Scientist: The target is a peptidase A2 domain-containing protein from Chloroflexota: MFLKVLVHSSGHPDITRNIRAKLDTGADVSAIPASLAKELGLRPESQLLVEGYDLNLVTLHTYYIALVVAQVRFRRLEVITFPEEYVLLGRDALNHFYARMNGPALTFDLSTSPL

The starting design is a 94-residue minibinder: GSPRVLSIRRLKGFDSPLVAAYNVTIIDPDDGELVSAAVRALKSISPDAAARLILKKYRDLLPPEKQKAAEKEKEAIRKDIKAKFEALKAKEAQ

Backbone model:
Amino acid sequence: MFLKVLVHSSGHPDITRNIRAKLDTGADVSAIPASLAKELGLRPESQLLVEGYDLNLVTLHTYYIALVVAQVRFRRLEVITFPEEYVLLGRDALNHFYARMNGPALTFDLSTSPL
Amino acid sequence: GSPRVLSIRRLKGFDSPLVAAYNVTIIDPDDGELVSAAVRALKSISPDAAARLILKKYRDLLPPEKQKAAEKEKEAIRKDIKAKFEALKAKEAQ
């Protein structure tokens, strides 16, 4: 499931990108394209550790973005990067919304209110 | 009103053997804006120590104009954080 979001760096809203985002309730942490992080000039903020396929721990750098999704603004959302060309919205963002499927239009809506 | 911790959630896929990661979300009730960030703590951390750690992160995430109000209310905020952390740990024990 995809929707459009606005992304910019937390300190420089002048560089704003409208990009599609995939909803993934299986992801704990949201991710952005590595190319987008470079385009926005994001600096590494911190790190998270992730267990890789070979059971080794891998360090991932994190970054802050500003994100607008469904008219709700995250002034700062801590994300990782990945090689895709879309934003991955994980539960760090999605847990604050209710999702409603519009079957006839093949769309869905996010809301901060139930139903 | 001053910003509040809305939720604390465990990031289980981001643990190491000794360290747990948590997602902390803060809401500003004046405009509904959110801040979301990860906090890392020892898995053995006491609820009191966790509350102090998360309170420090909470204050660091606020814009400067909100930090003074948060300082005035820090003890109430810390107690709320502790309660949320304890509830999270109790849920995980099930």

How does it sit?

Colleague: Every structure and binding outcome here comes from computation rather than experiment. The binder's third strand pairs with the target's backbone, L34 with R73 and R75, and S36 with R76 and E78. Binder loop residues L11 and F14 rest on the target's D28 and V29, while binder R9 and E33 form salt bridges with target D28 and R73, respectively.

Scientist: Characterise the predicted outcome of S36N.

Colleague: Greatly impaired binding. S36 lies against target F74 in the paired strand, and with asparagine there, no reliable pose emerges. The larger side chain may be hard to fit in these surroundings. The starting design remains our baseline, the best so far.

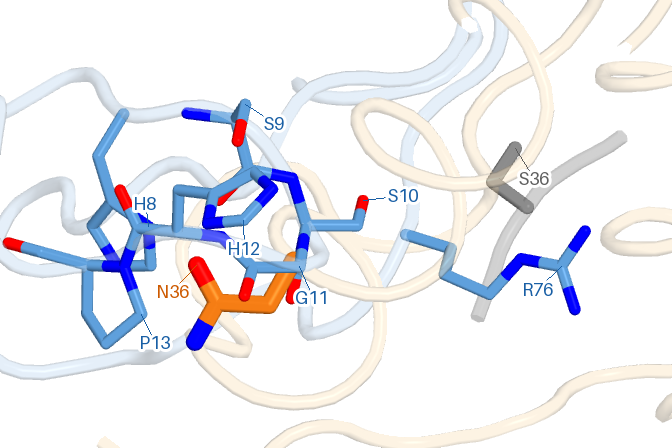
S36N overlaid on the baseline pose near target R76 and H8 to P13, with the old side chain gray, the new orange and target residues blue. Each close-up shows one of several predicted models, with close polar atoms joined by dashes; the text goes by what most predictions agree on, which may be fewer bonds.

Scientist: Does A38K, further along that strand, raise predicted binding?

Colleague: It does, greatly. Alanine offers only a backbone hydrogen bond to target E78. Lysine keeps it, adds another, lies against target V29, L48 and E78, and forms a salt bridge with D92. Its long stem and charged tip seem to suit a greasy patch beside an acid, even though binder T25 loses its hold on target H96. A38K joins the baseline.

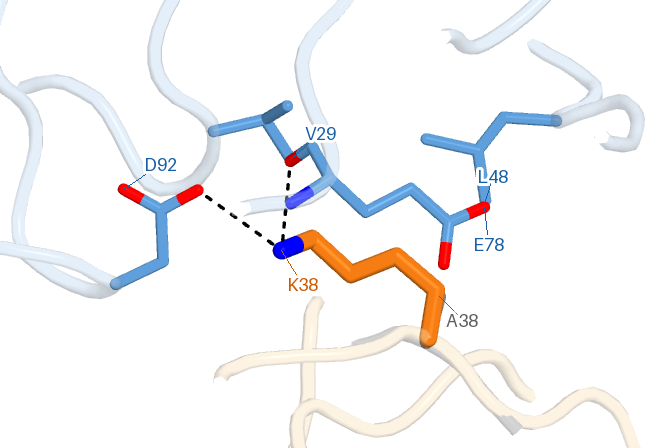
A38K with target V29, L48, E78 and D92.

Scientist: Is a variant with F14I, D15K and S36H predicted to bind more tightly?

Colleague: No, far less tightly, and its placement is uncertain. In the baseline, F14 covers target V29, L48 and V50, D15 grazes L49, and S36 pairs with the target strand. Shrinking the hydrophobic cover or crowding the strand could each hurt, but their effects can't be separated.

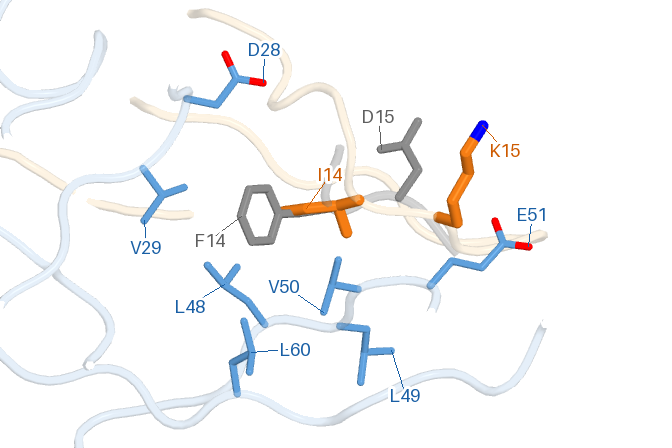
F14I and D15K overlaid on the baseline pose, with target D28, V29 and L48 to E51.

Scientist: True or false: R9Q, L11N and V35Y together change predicted binding very little.

Colleague: False; it deteriorates. In the first strand, Q9 gives up the salt bridge to target D28, instead touching N95 and hydrogen-bonding to R91's backbone. Polar N11 loses leucine's contact with target V29, while Y35 lies on R75 and R76 as valine does. The lost contacts may be responsible, but we can't single one out. The baseline stays.

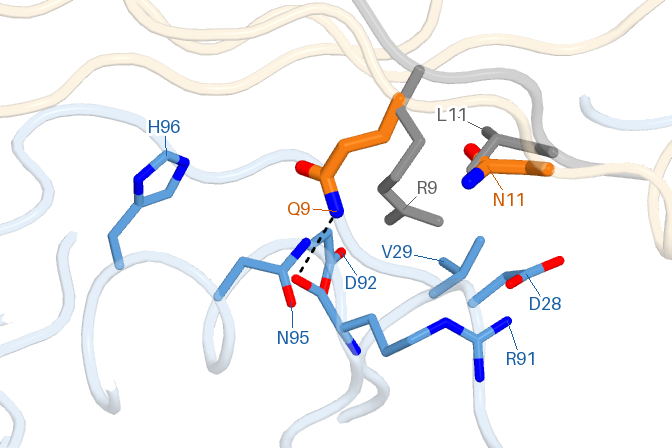
R9Q and L11N with target D28, V29, R91, D92, N95 and H96.

Scientist: What would you anticipate for binding with L34I?

Colleague: A steep predicted decline, with no dependable pose. L34 nestles against target V72 and F74 while its backbone pairs with R73 and R75. Isoleucine is equally greasy but branches nearer the backbone, so shape probably matters here. Leucine stays.

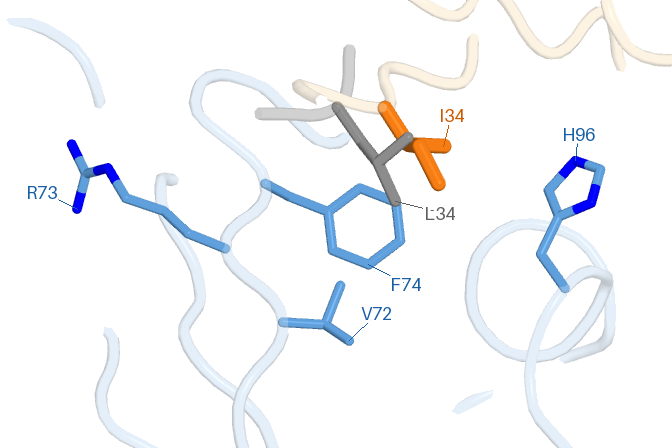
L34I overlaid on the baseline pose, with target V72, R73, F74 and H96.

Scientist: How would you characterise P17F, S36T and D60N together?

Colleague: Predicted binding is severely impaired, and the variant has no convincing placement. In the baseline, loop residue P17 touches target L57, and helix residue D60 only brushes R76. Threonine's branch might disturb the strand pairing at binder position 36, though either companion change could be responsible.

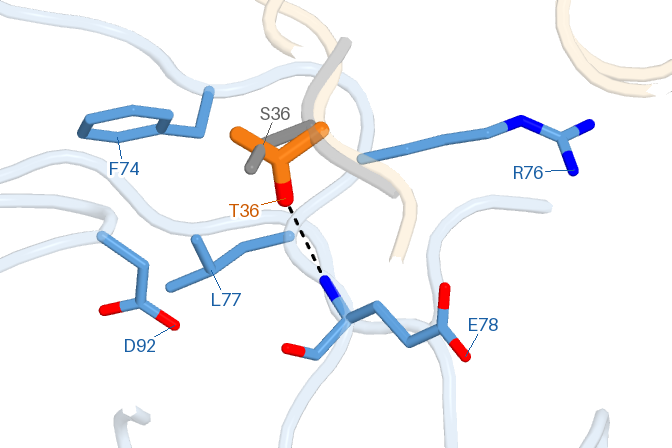
S36T with target F74, R76, L77, E78 and D92.

Scientist: Does S36N raise predicted binding now that the baseline has K38?

Colleague: It does. N36 keeps the backbone pairing and the contact with target F74, and adds L77, though serine's hydrogen bond to the backbone of target D92 goes, as does binder R40's to Q47. Only K38 distinguishes this from the earlier S36N variant, so perhaps lysine anchors the strand enough for asparagine to fit. S36N is carried forward.

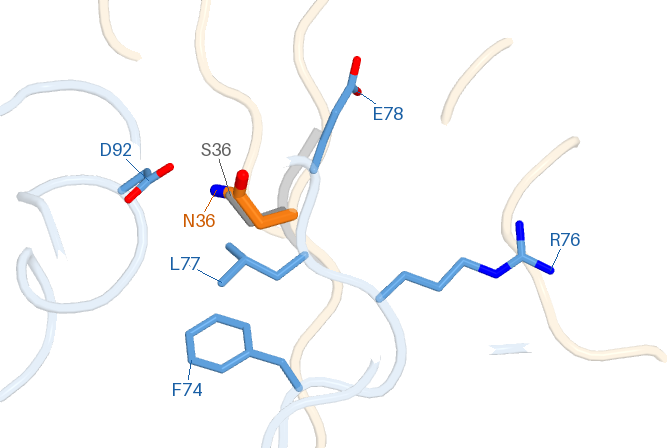
S36N with target F74, R76, L77, E78 and D92.

Scientist: Should a variant with S7N, R9F and A37F bind more tightly than that?

Colleague: Yes, more tightly, by prediction. Where S7 only skims target H96, N7 rests on it and forms a hydrogen bond. F9 sacrifices the salt bridge to target D28 but removes a positive charge beside R91, and spreads over D28, R91, D92 and N95. F37 meets target Y64 as alanine does, with a larger surface to offer. All three enter the baseline and share the credit.

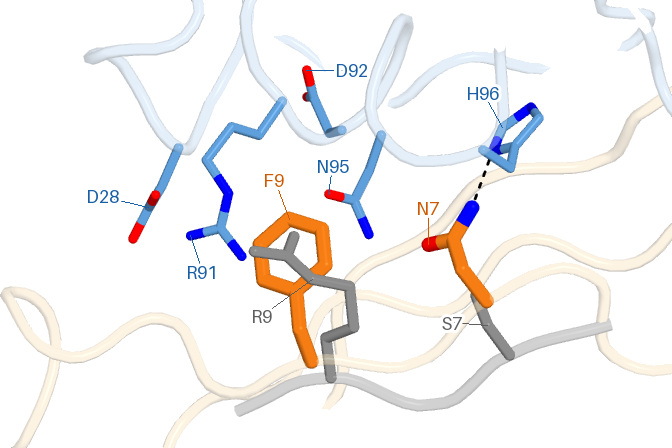
R9F and S7N with target D28, R91, D92, N95 and H96.

Scientist: True or false: R4Y changes predicted binding very little.

Colleague: True. Neither side chain makes lasting contact with the target from this spot on the first strand, which probably explains it. R4 stays.

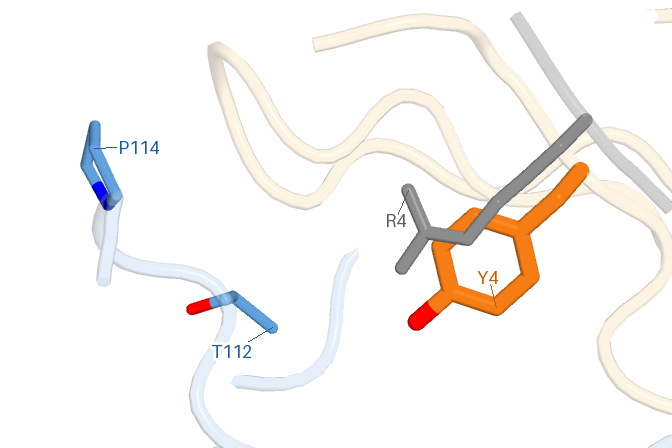
R4Y with target T112 and P114.

Scientist: What would you expect from D15E?

Colleague: Essentially no change in predicted binding. Aspartate in this loop only grazes target L49, E51 and L57, and glutamate grazes the two leucines. A longer acid seems to find nothing to grip, so D15 remains.

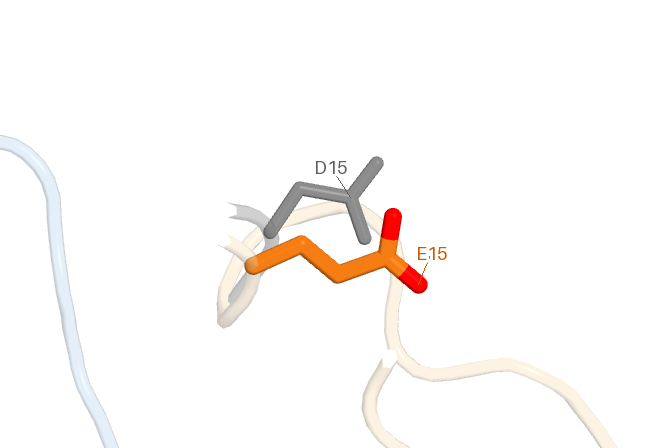
D15E, with no target residue close enough to be drawn.

Scientist: Characterise the outcome of E33R, F37T and K38S together.

Colleague: Badly impaired predicted binding, without a trustworthy pose. Baseline E33 forms salt bridges with target R73 and R75, so arginine would put like charges together. Threonine removes the ring lying on target Y64, and serine can't match lysine's reach to D92. Any of these could contribute, and none is kept.

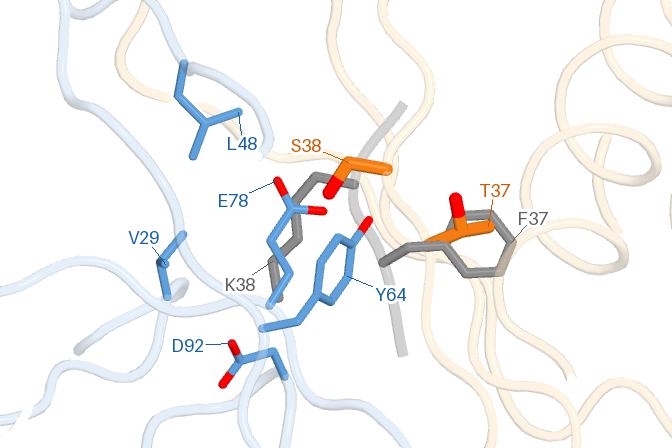
K38S and F37T overlaid on the baseline pose, with target V29, L48, Y64, E78 and D92.

Scientist: Does E65H raise predicted binding?

Colleague: It doesn't; binding is about flat. From the binder's second helix, both side chains merely brush target R75, so the acid apparently contributes little. The baseline keeps E65.

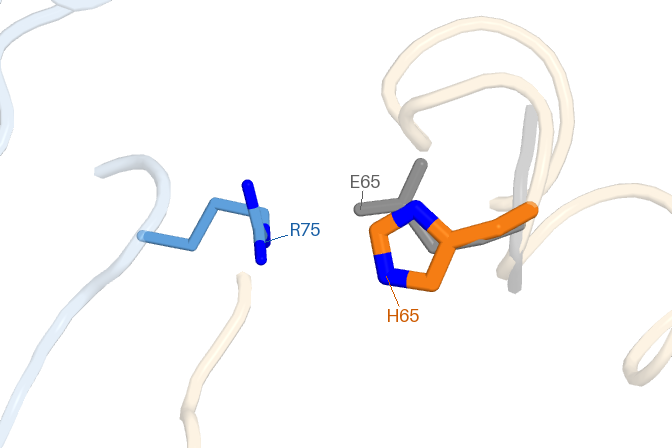
E65H with target R75.

Scientist: Is the R4A variant predicted to bind more tightly?

Colleague: No, about as tightly. Like arginine and tyrosine, alanine has no steady partner on the target, suggesting size and charge matter little here. It isn't adopted.

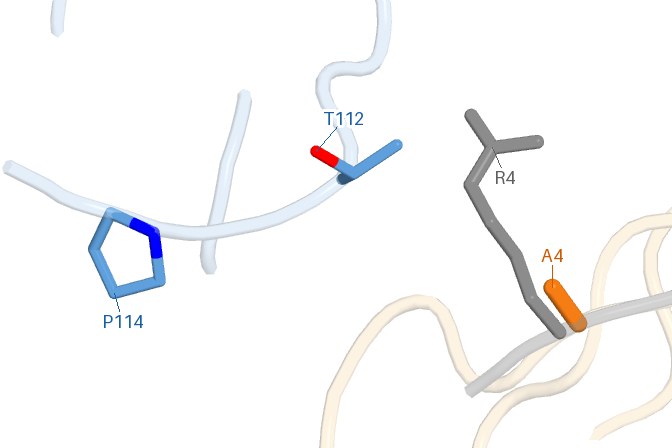
R4A with target T112 and P114.

Scientist: True or false: R40Q makes little difference to predicted binding.

Colleague: True. On the third strand, R40 hydrogen-bonds to the backbone of target Q47. Glutamine bonds to L49's backbone instead and leans on L48 and L49. This looks like an even trade despite a few added contacts elsewhere, and R40 stays.

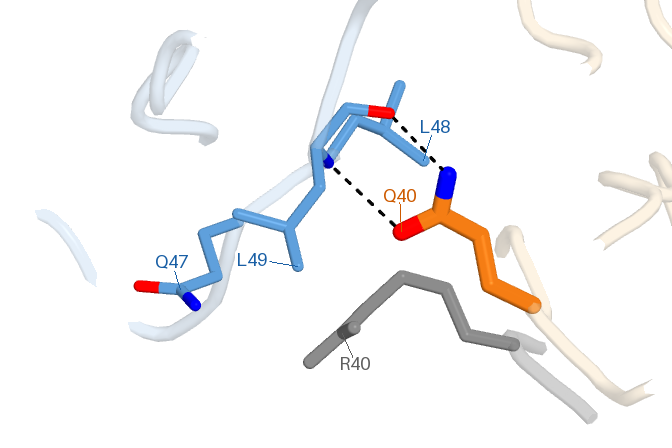
R40Q with target Q47, L48 and L49.

Scientist: What would you anticipate from P17G?

Colleague: Essentially the same predicted binding. Proline now only skims target L57; glycine loses that touch, while binder S16 picks up target L49. The loop seems not to need proline's rigidity, but the baseline is unchanged.

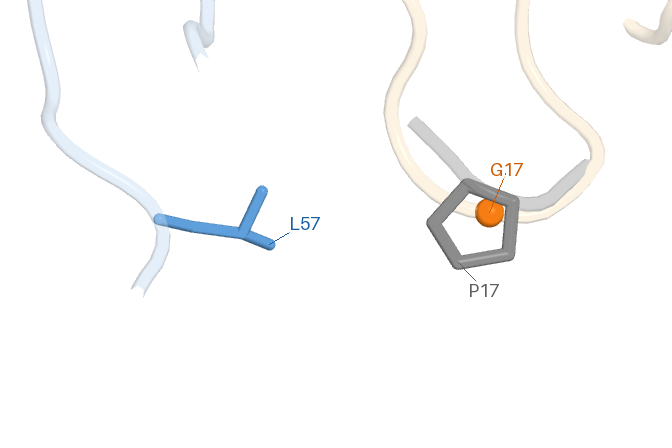
P17G with target L57.

Scientist: And how would you characterise E65G?

Colleague: Predicted binding is about unchanged. The faint contact with target R75 disappears, and binder K66 settles against that arginine. As with histidine, little seems to depend on this side chain, and E65 stays.

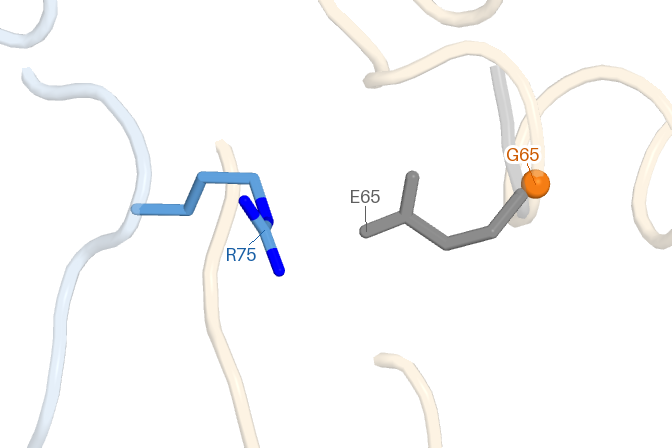
E65G with target R75.

Scientist: Which design is best overall?

Colleague: The one carrying S7N, R9F, S36N, A37F and A38K. It has a confidently modelled interface and far better predicted binding than the start: GSPRVLNIFRLKGFDSPLVAAYNVTIIDPDDGELVNFKVRALKSISPDAAARLILKKYRDLLPPEKQKAAEKEKEAIRKDIKAKFEALKAKEAQ

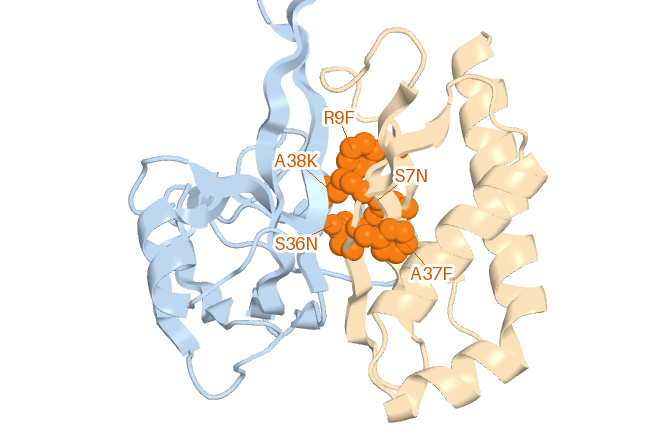
The final complex, with the target pale blue, the binder pale orange and side chains that differ from the start as orange spheres.

Scientist: So what does this target want from a binder?

Colleague: The predictions favor a strand paired along the target's R73 to E78, with leucine at binder position 34 against target V72 and F74, and lysine at 38 reaching over V29 and L48 to D92. Asparagine at 36 is favored with that lysine present, but not with alanine at 38.

With support only from combined changes, they also favor an acid at binder position 33 facing target R73 and R75, hydrophobic residues at 11 and 14 over V29 and L48, aromatic rings at 9 and 37 against R91 and Y64 respectively, and a hydrogen-bonding partner for H96 at 7. Binder positions 4, 15, 17, 40 and 65 tolerate the changes tried without gaining from them. The predictions argue against isoleucine at 34 and, less certainly, histidine or threonine at 36, a positive charge at 33 and a short side chain at 38.